# Reshaping a nanobody against a spider glutathione S-transferase

A phenylalanine on one of the target's helices stands out at this site, with aromatic side chains from the nanobody gathered around it. The target is glutathione S-transferase 2 isoform X1 from *Parasteatoda tepidariorum*. All structures and binding effects here are model predictions, and experiments might show something different.

Target sequence, possibly one domain of the protein: MPIDLYMHPMSSPCRAVLITAEQLGIKFNKKIVDVLTGEQFTPEYMKINPQHCVPTINDDGFFLWESRAILKYLVNQYAPNSLLYPKNPKIRATVDRLLYFDIDVLYKAQQEVLYPTISKGETADSEKQEAYKKALEYLEMFLSKTAYVAGNSVTIADYSILASITSTEVC

Starting nanobody (VHH): QVQLQESGGGLVQAGGSLRLSCVASGRLDSGYSMVWFRQAPGKERKFVAAIHREIIKYAESVKGRFTISRDNAKNTVHLQMNSLKPEDTAVYYCHSHNYFTRDYYWGKGTQVTVSS

Predicted complex (target, then binder):
């Protein structure tokens, strides 16, 4: 049976999962969750993911959310020899570090800037703008040293970061 | 912290009407969705209606009978409930969330009882 992907088209974490799955030849049964009208807070969805977020996958009864964990799972489970998530411990640790940079520094800072603009038509305060600028400067520094963020080959870190930096439109 | 307070519940005869209101203690900008859920005795909480900017959605069981509306100036959402049926009997909860910030709030609920 295909893997169920509970998702919304506006979600950049969902795009990271879709990009990675495409590169791995994995097909999803896509299930749109109406996150703007609160479908994620229904009992039906809360049974699937009690943290009420997307993306969420169901792989034959194995439920997993957090896009960056899903990326690792898809490679480990369906393409364990893929260079998208290399097995060499030093390279893998670098990919993992960049996934944490993505969620905790880059994506977080971007969302704090993006939300006031999208939601209210307001400019984010200068502290939030500076944090996002700093995050982009770190990313530029990483890419000044290697062709891809984790080295000379594309990895799931690149797909996750690409999805994050292309989150300029939500609606 | 935003608090949501429902009002307008009560006892009504089948075929009657009620108007529920939910007032937020702080301003919820247009990026917040406002949602009504209900929970009948012994059952799980169910979606009733939602409004997010121009997007309005209703559960099939209430379409044509219930109308959701929002007054951003007063931080208030309303649920006009017409042609009420005994199966509409439930505690009605106001819910608000912002998908992008992941903030969400629940009200304490207001009882609606529809007698035959």
């Amino acid at each position: 049976m295909p893997i169920d992907l509970y998702m919304h088209p506006m979600s950049s974490p969902c795009r990271a999962v879709l990009i990675t799955a495409e590169q791995l030849g994995i097909k999803f049964n896509k299930k749109i969750v109406d996150v703007l009208t609160g479908e994620q807070f229904t009992p039906e969805y809360m049974k699937i993911n009690p943290q009420h977020c997307v993306p969420t996958i169901n792989d034959d009864g194995f439920f997993l959310w957090e896009s960056r964990a899903i990326l690792k799972y898809l490679v480990n489970q369906y393409a364990p020899n893929s260079l998208l998530y290399p097995k060499n411990p030093k390279i893998r640790a670098t990919v993992d570090r960049l996934l944490y940079f993505d969620i905790d520094v880059l994506y977080k800072a971007q969302q704090e800037v993006l939300y006031p603009t999208i939601s209210k038509g307001e400019t984010a305060d200068s502290e939030k703008q500076e944090a996002y600028k700093k995050a982009l400067e770190y990313l530029e520094m990483f890419l000044s040293k290697t062709a891809y963020v984790a080295g000379n080959s594309v990895t799931i870190a690149d797909y996750s970061i690409l999805a994050s930096i292309t989150s300029t439109e939500v609606c | 912290q935003v608090q949501l307070q429902e009002s307008g519940g009560g006892l009504v005869q089948a075929g009657g009407s009620l108007r529920l209101s939910c007032v937020a203690s702080g301003r919820l900008d247009s990026g917040y969705s406002m949602v009504w859920f209900r929970q009948a005795p012994g059952k799980e909480r169910k979606f009733v209606a939602a409004i997010h900017r121009e997007i309005i959605k209703y559960a099939e069981s209430v379409k044509g009978r219930f109308t959701i509306s929002r007054d951003n100036a007063k931080n208030t959402v309303h649920l006009q409930m017409n042609s009420l049926k005994p199966e509409d009997t439930a505690v009605y909860y106001c819910h608000s969330h912002n998908y992008f910030t992941r903030d969400y709030y629940w009200g304490k609920g207001t009882q609606v009882t529809v007698s035959s």

Residues are numbered sequentially along each chain, not by an antibody scheme. The phenylalanine is target F41, and its binder partners are F37, H95, H97, Y104 and W106. The binder also meets the target's D34 to T37 loop, M10, and the helix bearing Y115, I118 and S119. Each design makes one replacement in the current lead, initially the starting nanobody.

## S30M

What does S30M do in CDR1?

It is predicted to be neutral and is not kept. Serine hydrogen-bonds to the backbone of target S119, whereas methionine rests against S119 and K120. The added packing may roughly repay the lost bond.

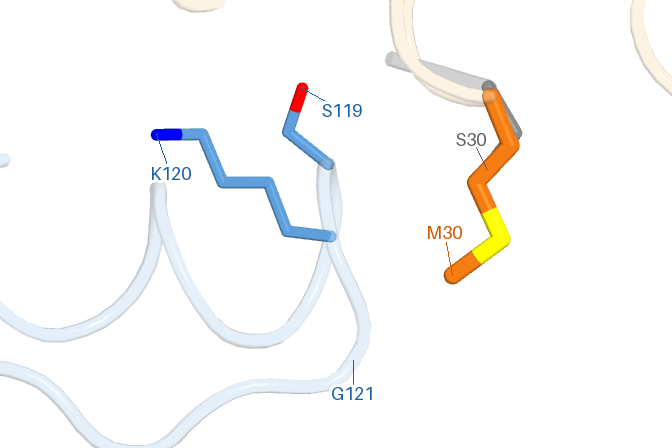
S30M beside target S119, K120 and G121, with the old side chain gray, the new one orange and target residues blue. Only one of the repeated predictions is pictured each time, with dashes for its possible hydrogen bonds; the text follows the consensus of the predictions, so the two can differ.

## R102E

Does reversing a CDR3 charge with R102E matter?

The modelled interaction stays about the same, and arginine remains. Neither side chain holds a lasting contact with the target, which probably explains why the charge matters so little.

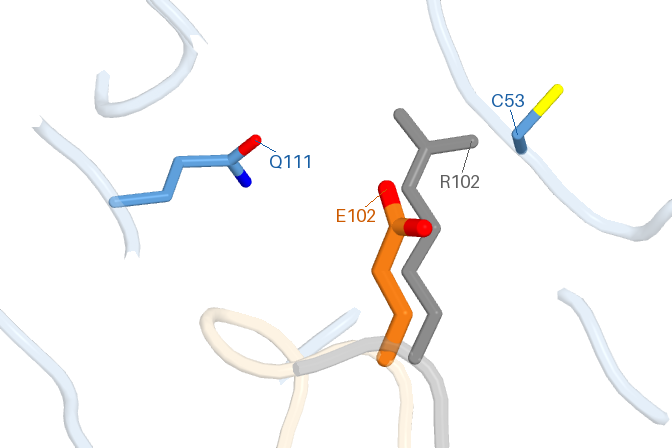
R102E with target C53 and Q111.

## N98P

How does CDR3 respond to N98P?

The modelled interaction gets far weaker, so the replacement is dropped. Asparagine only grazes target S119, yet with proline the binder can no longer be placed reliably. Proline restricts the backbone and removes its amide hydrogen, so it may disturb the loop's shape.

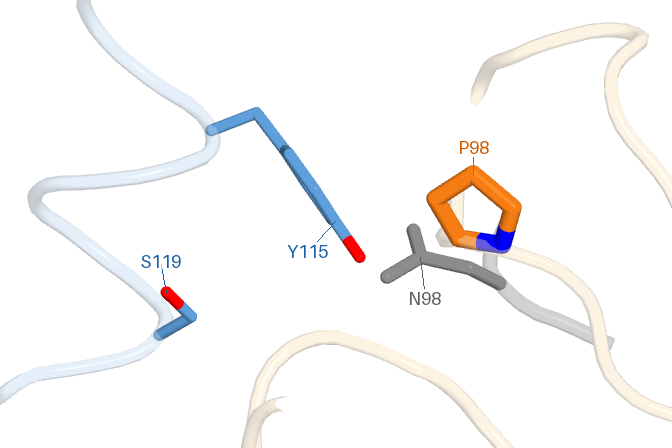
N98P near target Y115 and S119.

## Y99P

What about proline one position along, in Y99P?

This replacement is predicted to be neutral, leaving the current lead unchanged. Tyrosine lies against target V35, and proline against neighbouring L36. One hydrophobic contact appears to stand in for another.

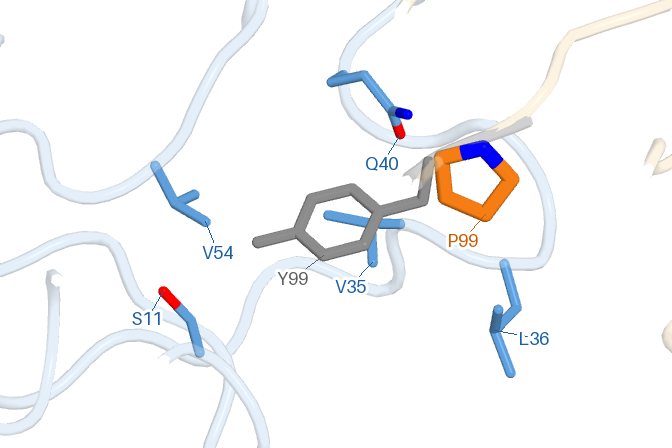
Y99P with target V35, L36 and Q40.

## Y32L

What follows when Y32L removes a ring from CDR1?

The change is predicted to be deleterious, and tyrosine stays. Neither residue touches the target consistently, so the contacts do not explain the result.

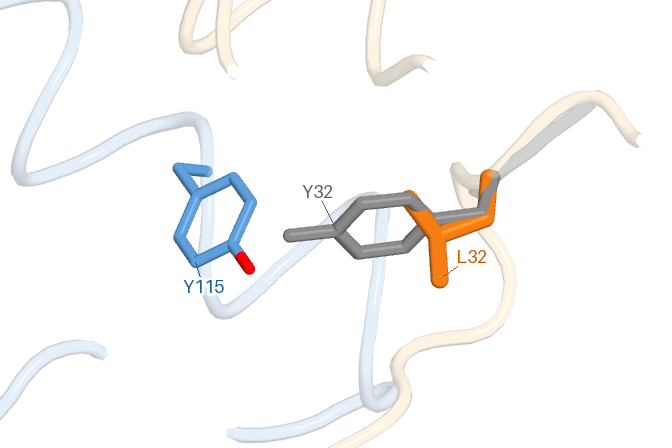
Y32L shown with target Y115.

## H97Y

How does H97Y fare in CDR3?

The modelled interaction gets weaker, and histidine is retained. It hydrogen-bonds to the backbone of target V35 while leaning on F41. Tyrosine meets target Q40 and F41 but lacks that bond in this design, and its longer side chain may fit the spot less well.

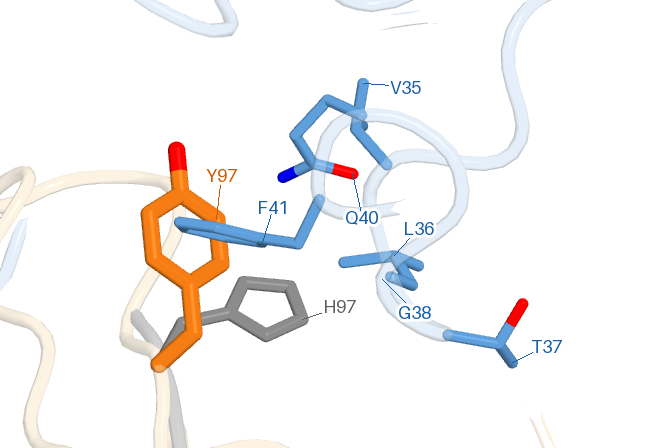
H97Y beside target V35, Q40 and F41.

## D29N

What happens when D29N takes a charge out of CDR1?

The replacement is predicted to be deleterious and is set aside. Aspartate sits against target K120, while asparagine only brushes Y115, S119 and K120. The negative charge may help draw the loop toward the lysine, although no salt bridge is modelled.

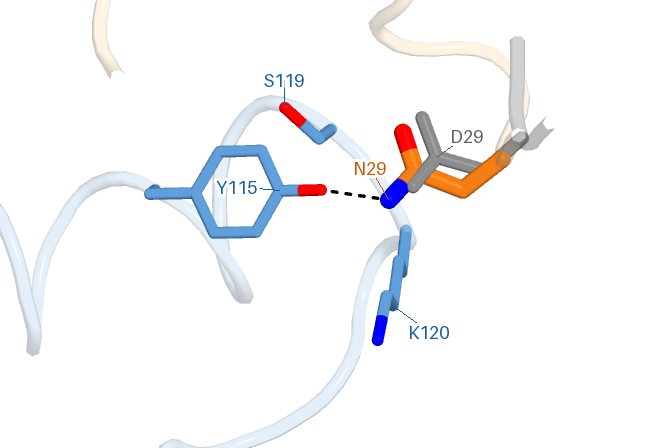
D29N with target Y115, S119 and K120.

## F100W

What comes of enlarging a CDR3 ring with F100W?

The modelled interaction gets stronger, and this design becomes the current lead. Phenylalanine contacts target M10 and Y115. Tryptophan keeps both and also reaches L36 and I118. Its broader ring system probably covers more of the hydrophobic surface between the target's loops and helix.

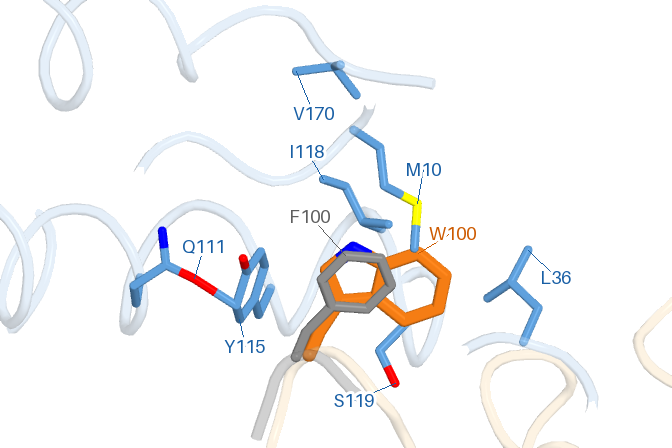
F100W among target M10, L36, Y115 and I118.

## R102Y

With binder W100 in place, what does R102Y do?

It is predicted to be neutral and is not carried forward. Arginine skims target C53, and tyrosine has similarly faint contact with target Y107. As with glutamate, the position seems too peripheral to matter much.

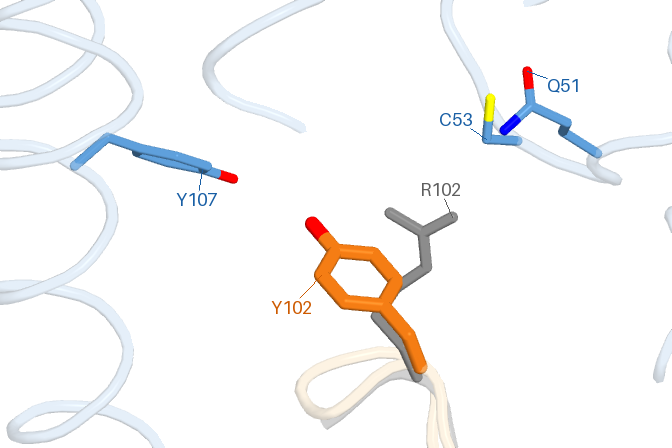
R102Y near target Q51, C53 and Y107.

## H97S

How does a small polar side chain behave in H97S?

The modelled interaction weakens, so histidine stays. In the current lead it hydrogen-bonds to target Q40 as well as the V35 backbone. Serine still touches target F41 but makes neither bond, probably because it is too short. Elsewhere, binder S33 loses its bond to the target L36 backbone, and binder W106 parts from F41.

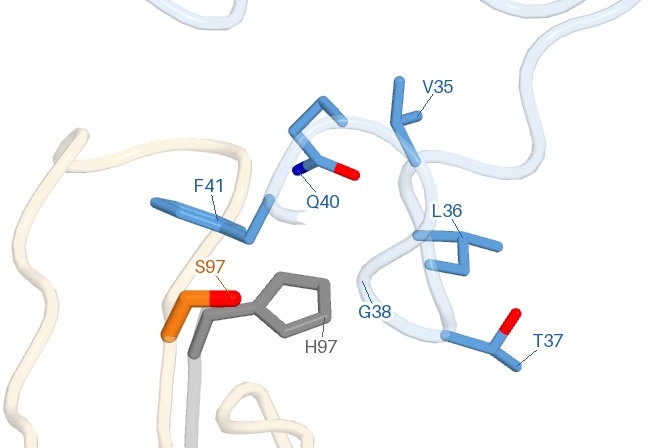
H97S with target V35, L36, Q40 and F41.

## N98D

What is the effect of adding a negative charge through N98D?

It is predicted to be deleterious, and the current lead stands. Asparagine now hydrogen-bonds to target S119, whereas aspartate hardly reaches Y115 or S119. Binder W100 also loses touch with target L36. Aspartate has a similar shape but lacks the amide's hydrogen-bond donor, which may help position this loop.

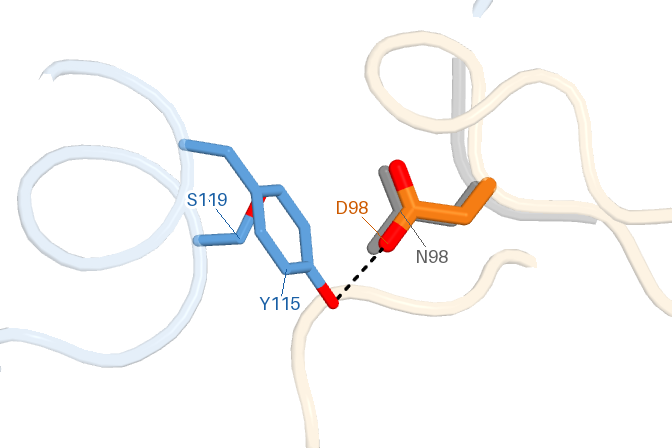
N98D beside target Y115 and S119.

## G31L

What happens when G31L adds a side chain to CDR1?

The replacement is predicted to be beneficial and joins F100W in the current lead. Glycine makes a backbone-to-backbone hydrogen bond with target S119. Leucine instead nestles against Y115, I118 and S119, and covering this partly hydrophobic helix face plausibly outweighs the lost bond. Binder F47 also gains contact with target T37, while binder D29 no longer rests on target K120.

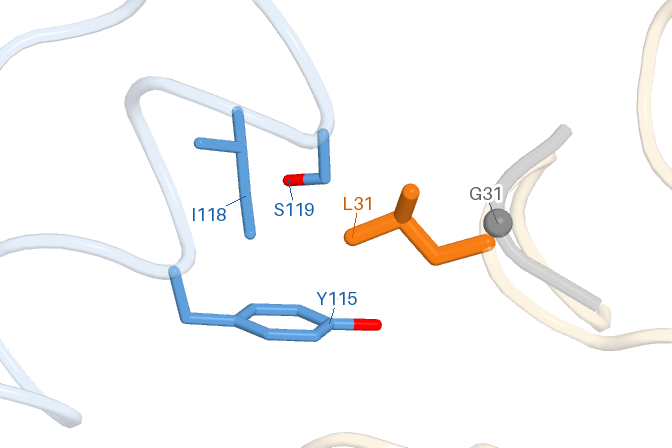
G31L with target Y115, I118 and S119.

## L31Y

How does an aromatic residue compare there, in L31Y?

The modelled interaction gets weaker, and leucine is kept. Tyrosine still meets target I118 and S119 and adds a hydrogen bond to the I118 backbone, but it gives up Y115, which binder N98 now lies against. Binder R53 loses its bonds to the target I118 and S119 backbones, and binder F47 leaves target T37. The larger ring may be pushing its neighbours out of position.

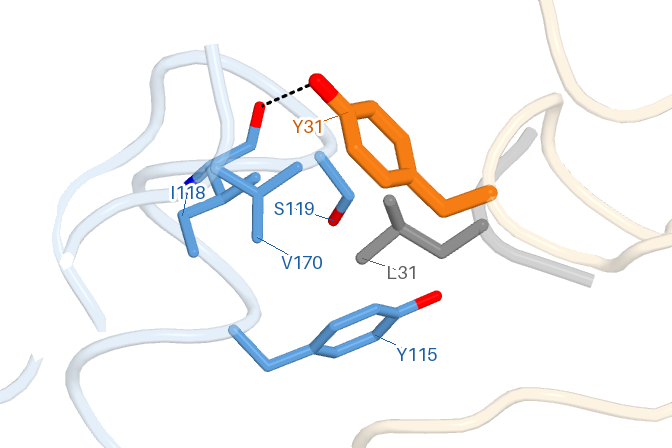
L31Y near target Y115, I118, S119 and V170.

## Y104L

What does Y104L do near the end of CDR3?

It is predicted to be deleterious, so tyrosine remains. Both side chains contact target F41 and target H52. With leucine, however, binder W106 loses target F41 and binder F47 loses target T37. A flat ring may be better at holding together the aromatic cluster around F41.

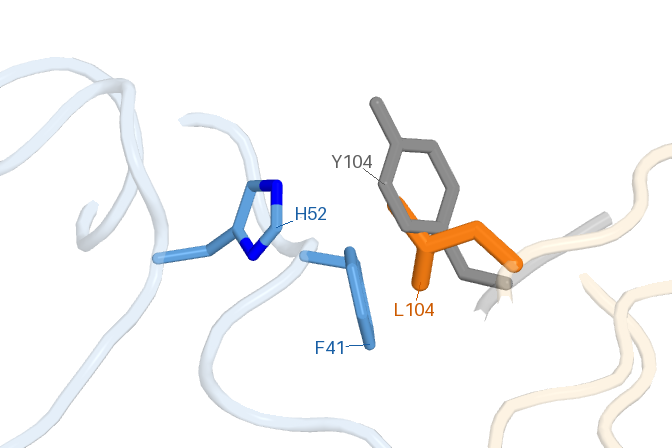
Y104L beside target F41 and H52.

## H97I

How does the branched, nonpolar side chain of H97I fare?

The modelled interaction becomes weaker, and the replacement is discarded. Isoleucine preserves contact with target F41, but its side chain cannot make histidine's hydrogen bonds to Q40 and the V35 backbone. Binder F47 also loses target T37. Binder E44 moves away from the like-charged target E44, but any relief is apparently too small to compensate.

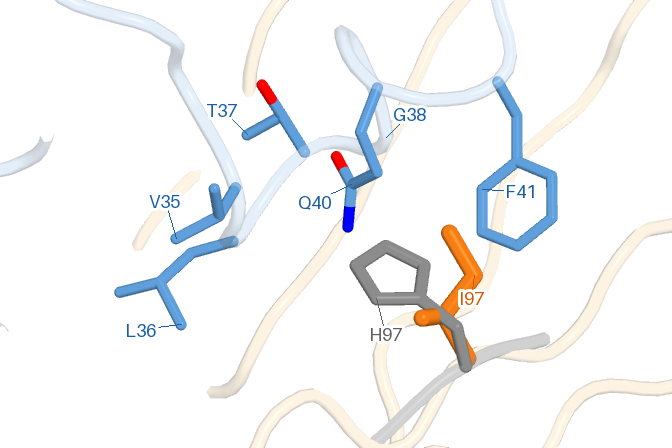
H97I with target V35, Q40 and F41.

## H52Y

What results from H52Y in the binder's CDR2?

The replacement is predicted to be deleterious and is not adopted. Either ring rests on target L36, so tyrosine finds no new partner. Meanwhile binder R53 loses its bond to the target S119 backbone, binder F47 loses target T37, and the E44 residues of the two chains separate. The extra bulk may shift how the binder sits.

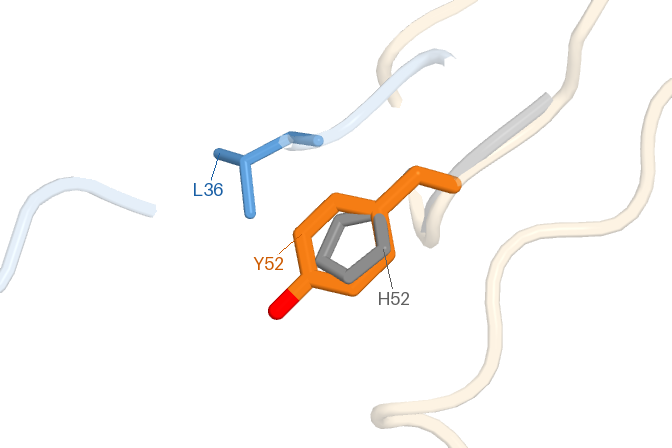
Binder H52Y next to target L36.

## H97Y alongside G31L/F100W

What does H97Y do now that the binder carries G31L/F100W?

Again the modelled interaction gets weaker, and histidine stays. This time tyrosine hydrogen-bonds to the backbones of target V35, L36, T37 and G38 and presses against V35, L36, G38, Q40 and F41. Histidine's bond to Q40 is gone, as is the contact of binder F47 with target T37. The contacts alone do not explain the outcome, though they may reflect crowding more than a good fit.

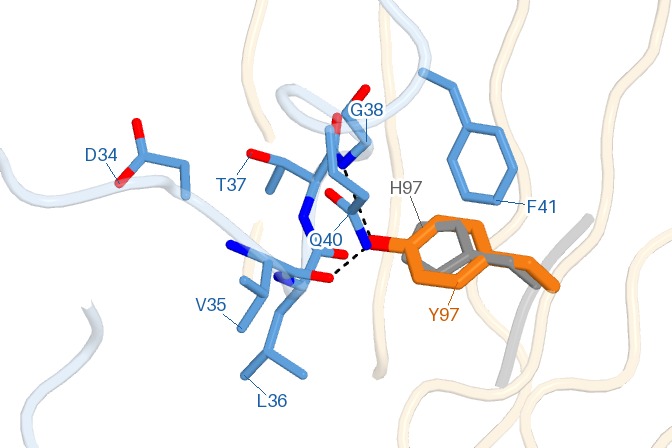
H97Y with target V35, L36, T37, G38, Q40 and F41.

## The resulting nanobody

The best design overall is G31L/F100W. Its modelled interaction is far stronger than that of the starting nanobody, and its interface is predicted with confidence.

Final sequence: QVQLQESGGGLVQAGGSLRLSCVASGRLDSLYSMVWFRQAPGKERKFVAAIHREIIKYAESVKGRFTISRDNAKNTVHLQMNSLKPEDTAVYYCHSHNYWTRDYYWGKGTQVTVSS

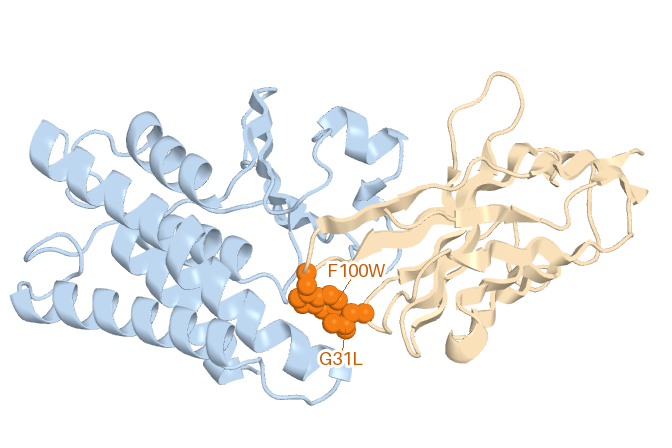
The whole final complex, with the target pale blue, the binder pale orange and the G31L/F100W side chains as orange spheres.

## What this target wants from a binder

The predictions favor well-sized hydrophobic side chains against target Y115 and I118. Tryptophan at binder position 100 links that helix to target M10 and L36, while leucine at position 31 suits it better than glycine or tyrosine.

Around target F41, they favor keeping the binder's aromatic cluster of F37, H95, H97, Y104 and W106. Position 97 appears to need a compact ring that can hydrogen-bond, since histidine is preferred to serine, isoleucine and tyrosine. Polar contacts complete the modelled interface: binder K57 pairs with target D34, binder S33 and R53 bond to the target backbone, and binder D29 and N98 bond to target Y115.

The predictions argue most strongly against proline at binder position 98. They also disfavor aspartate there, asparagine at 29, tyrosine at 52, and leucine at 32 or 104. Positions 30, 99 and 102 tolerate the replacements tried, with no predicted gain. A side chain that touches more of the target is not always favored, so each new contact is best weighed against what the rest of the interface loses.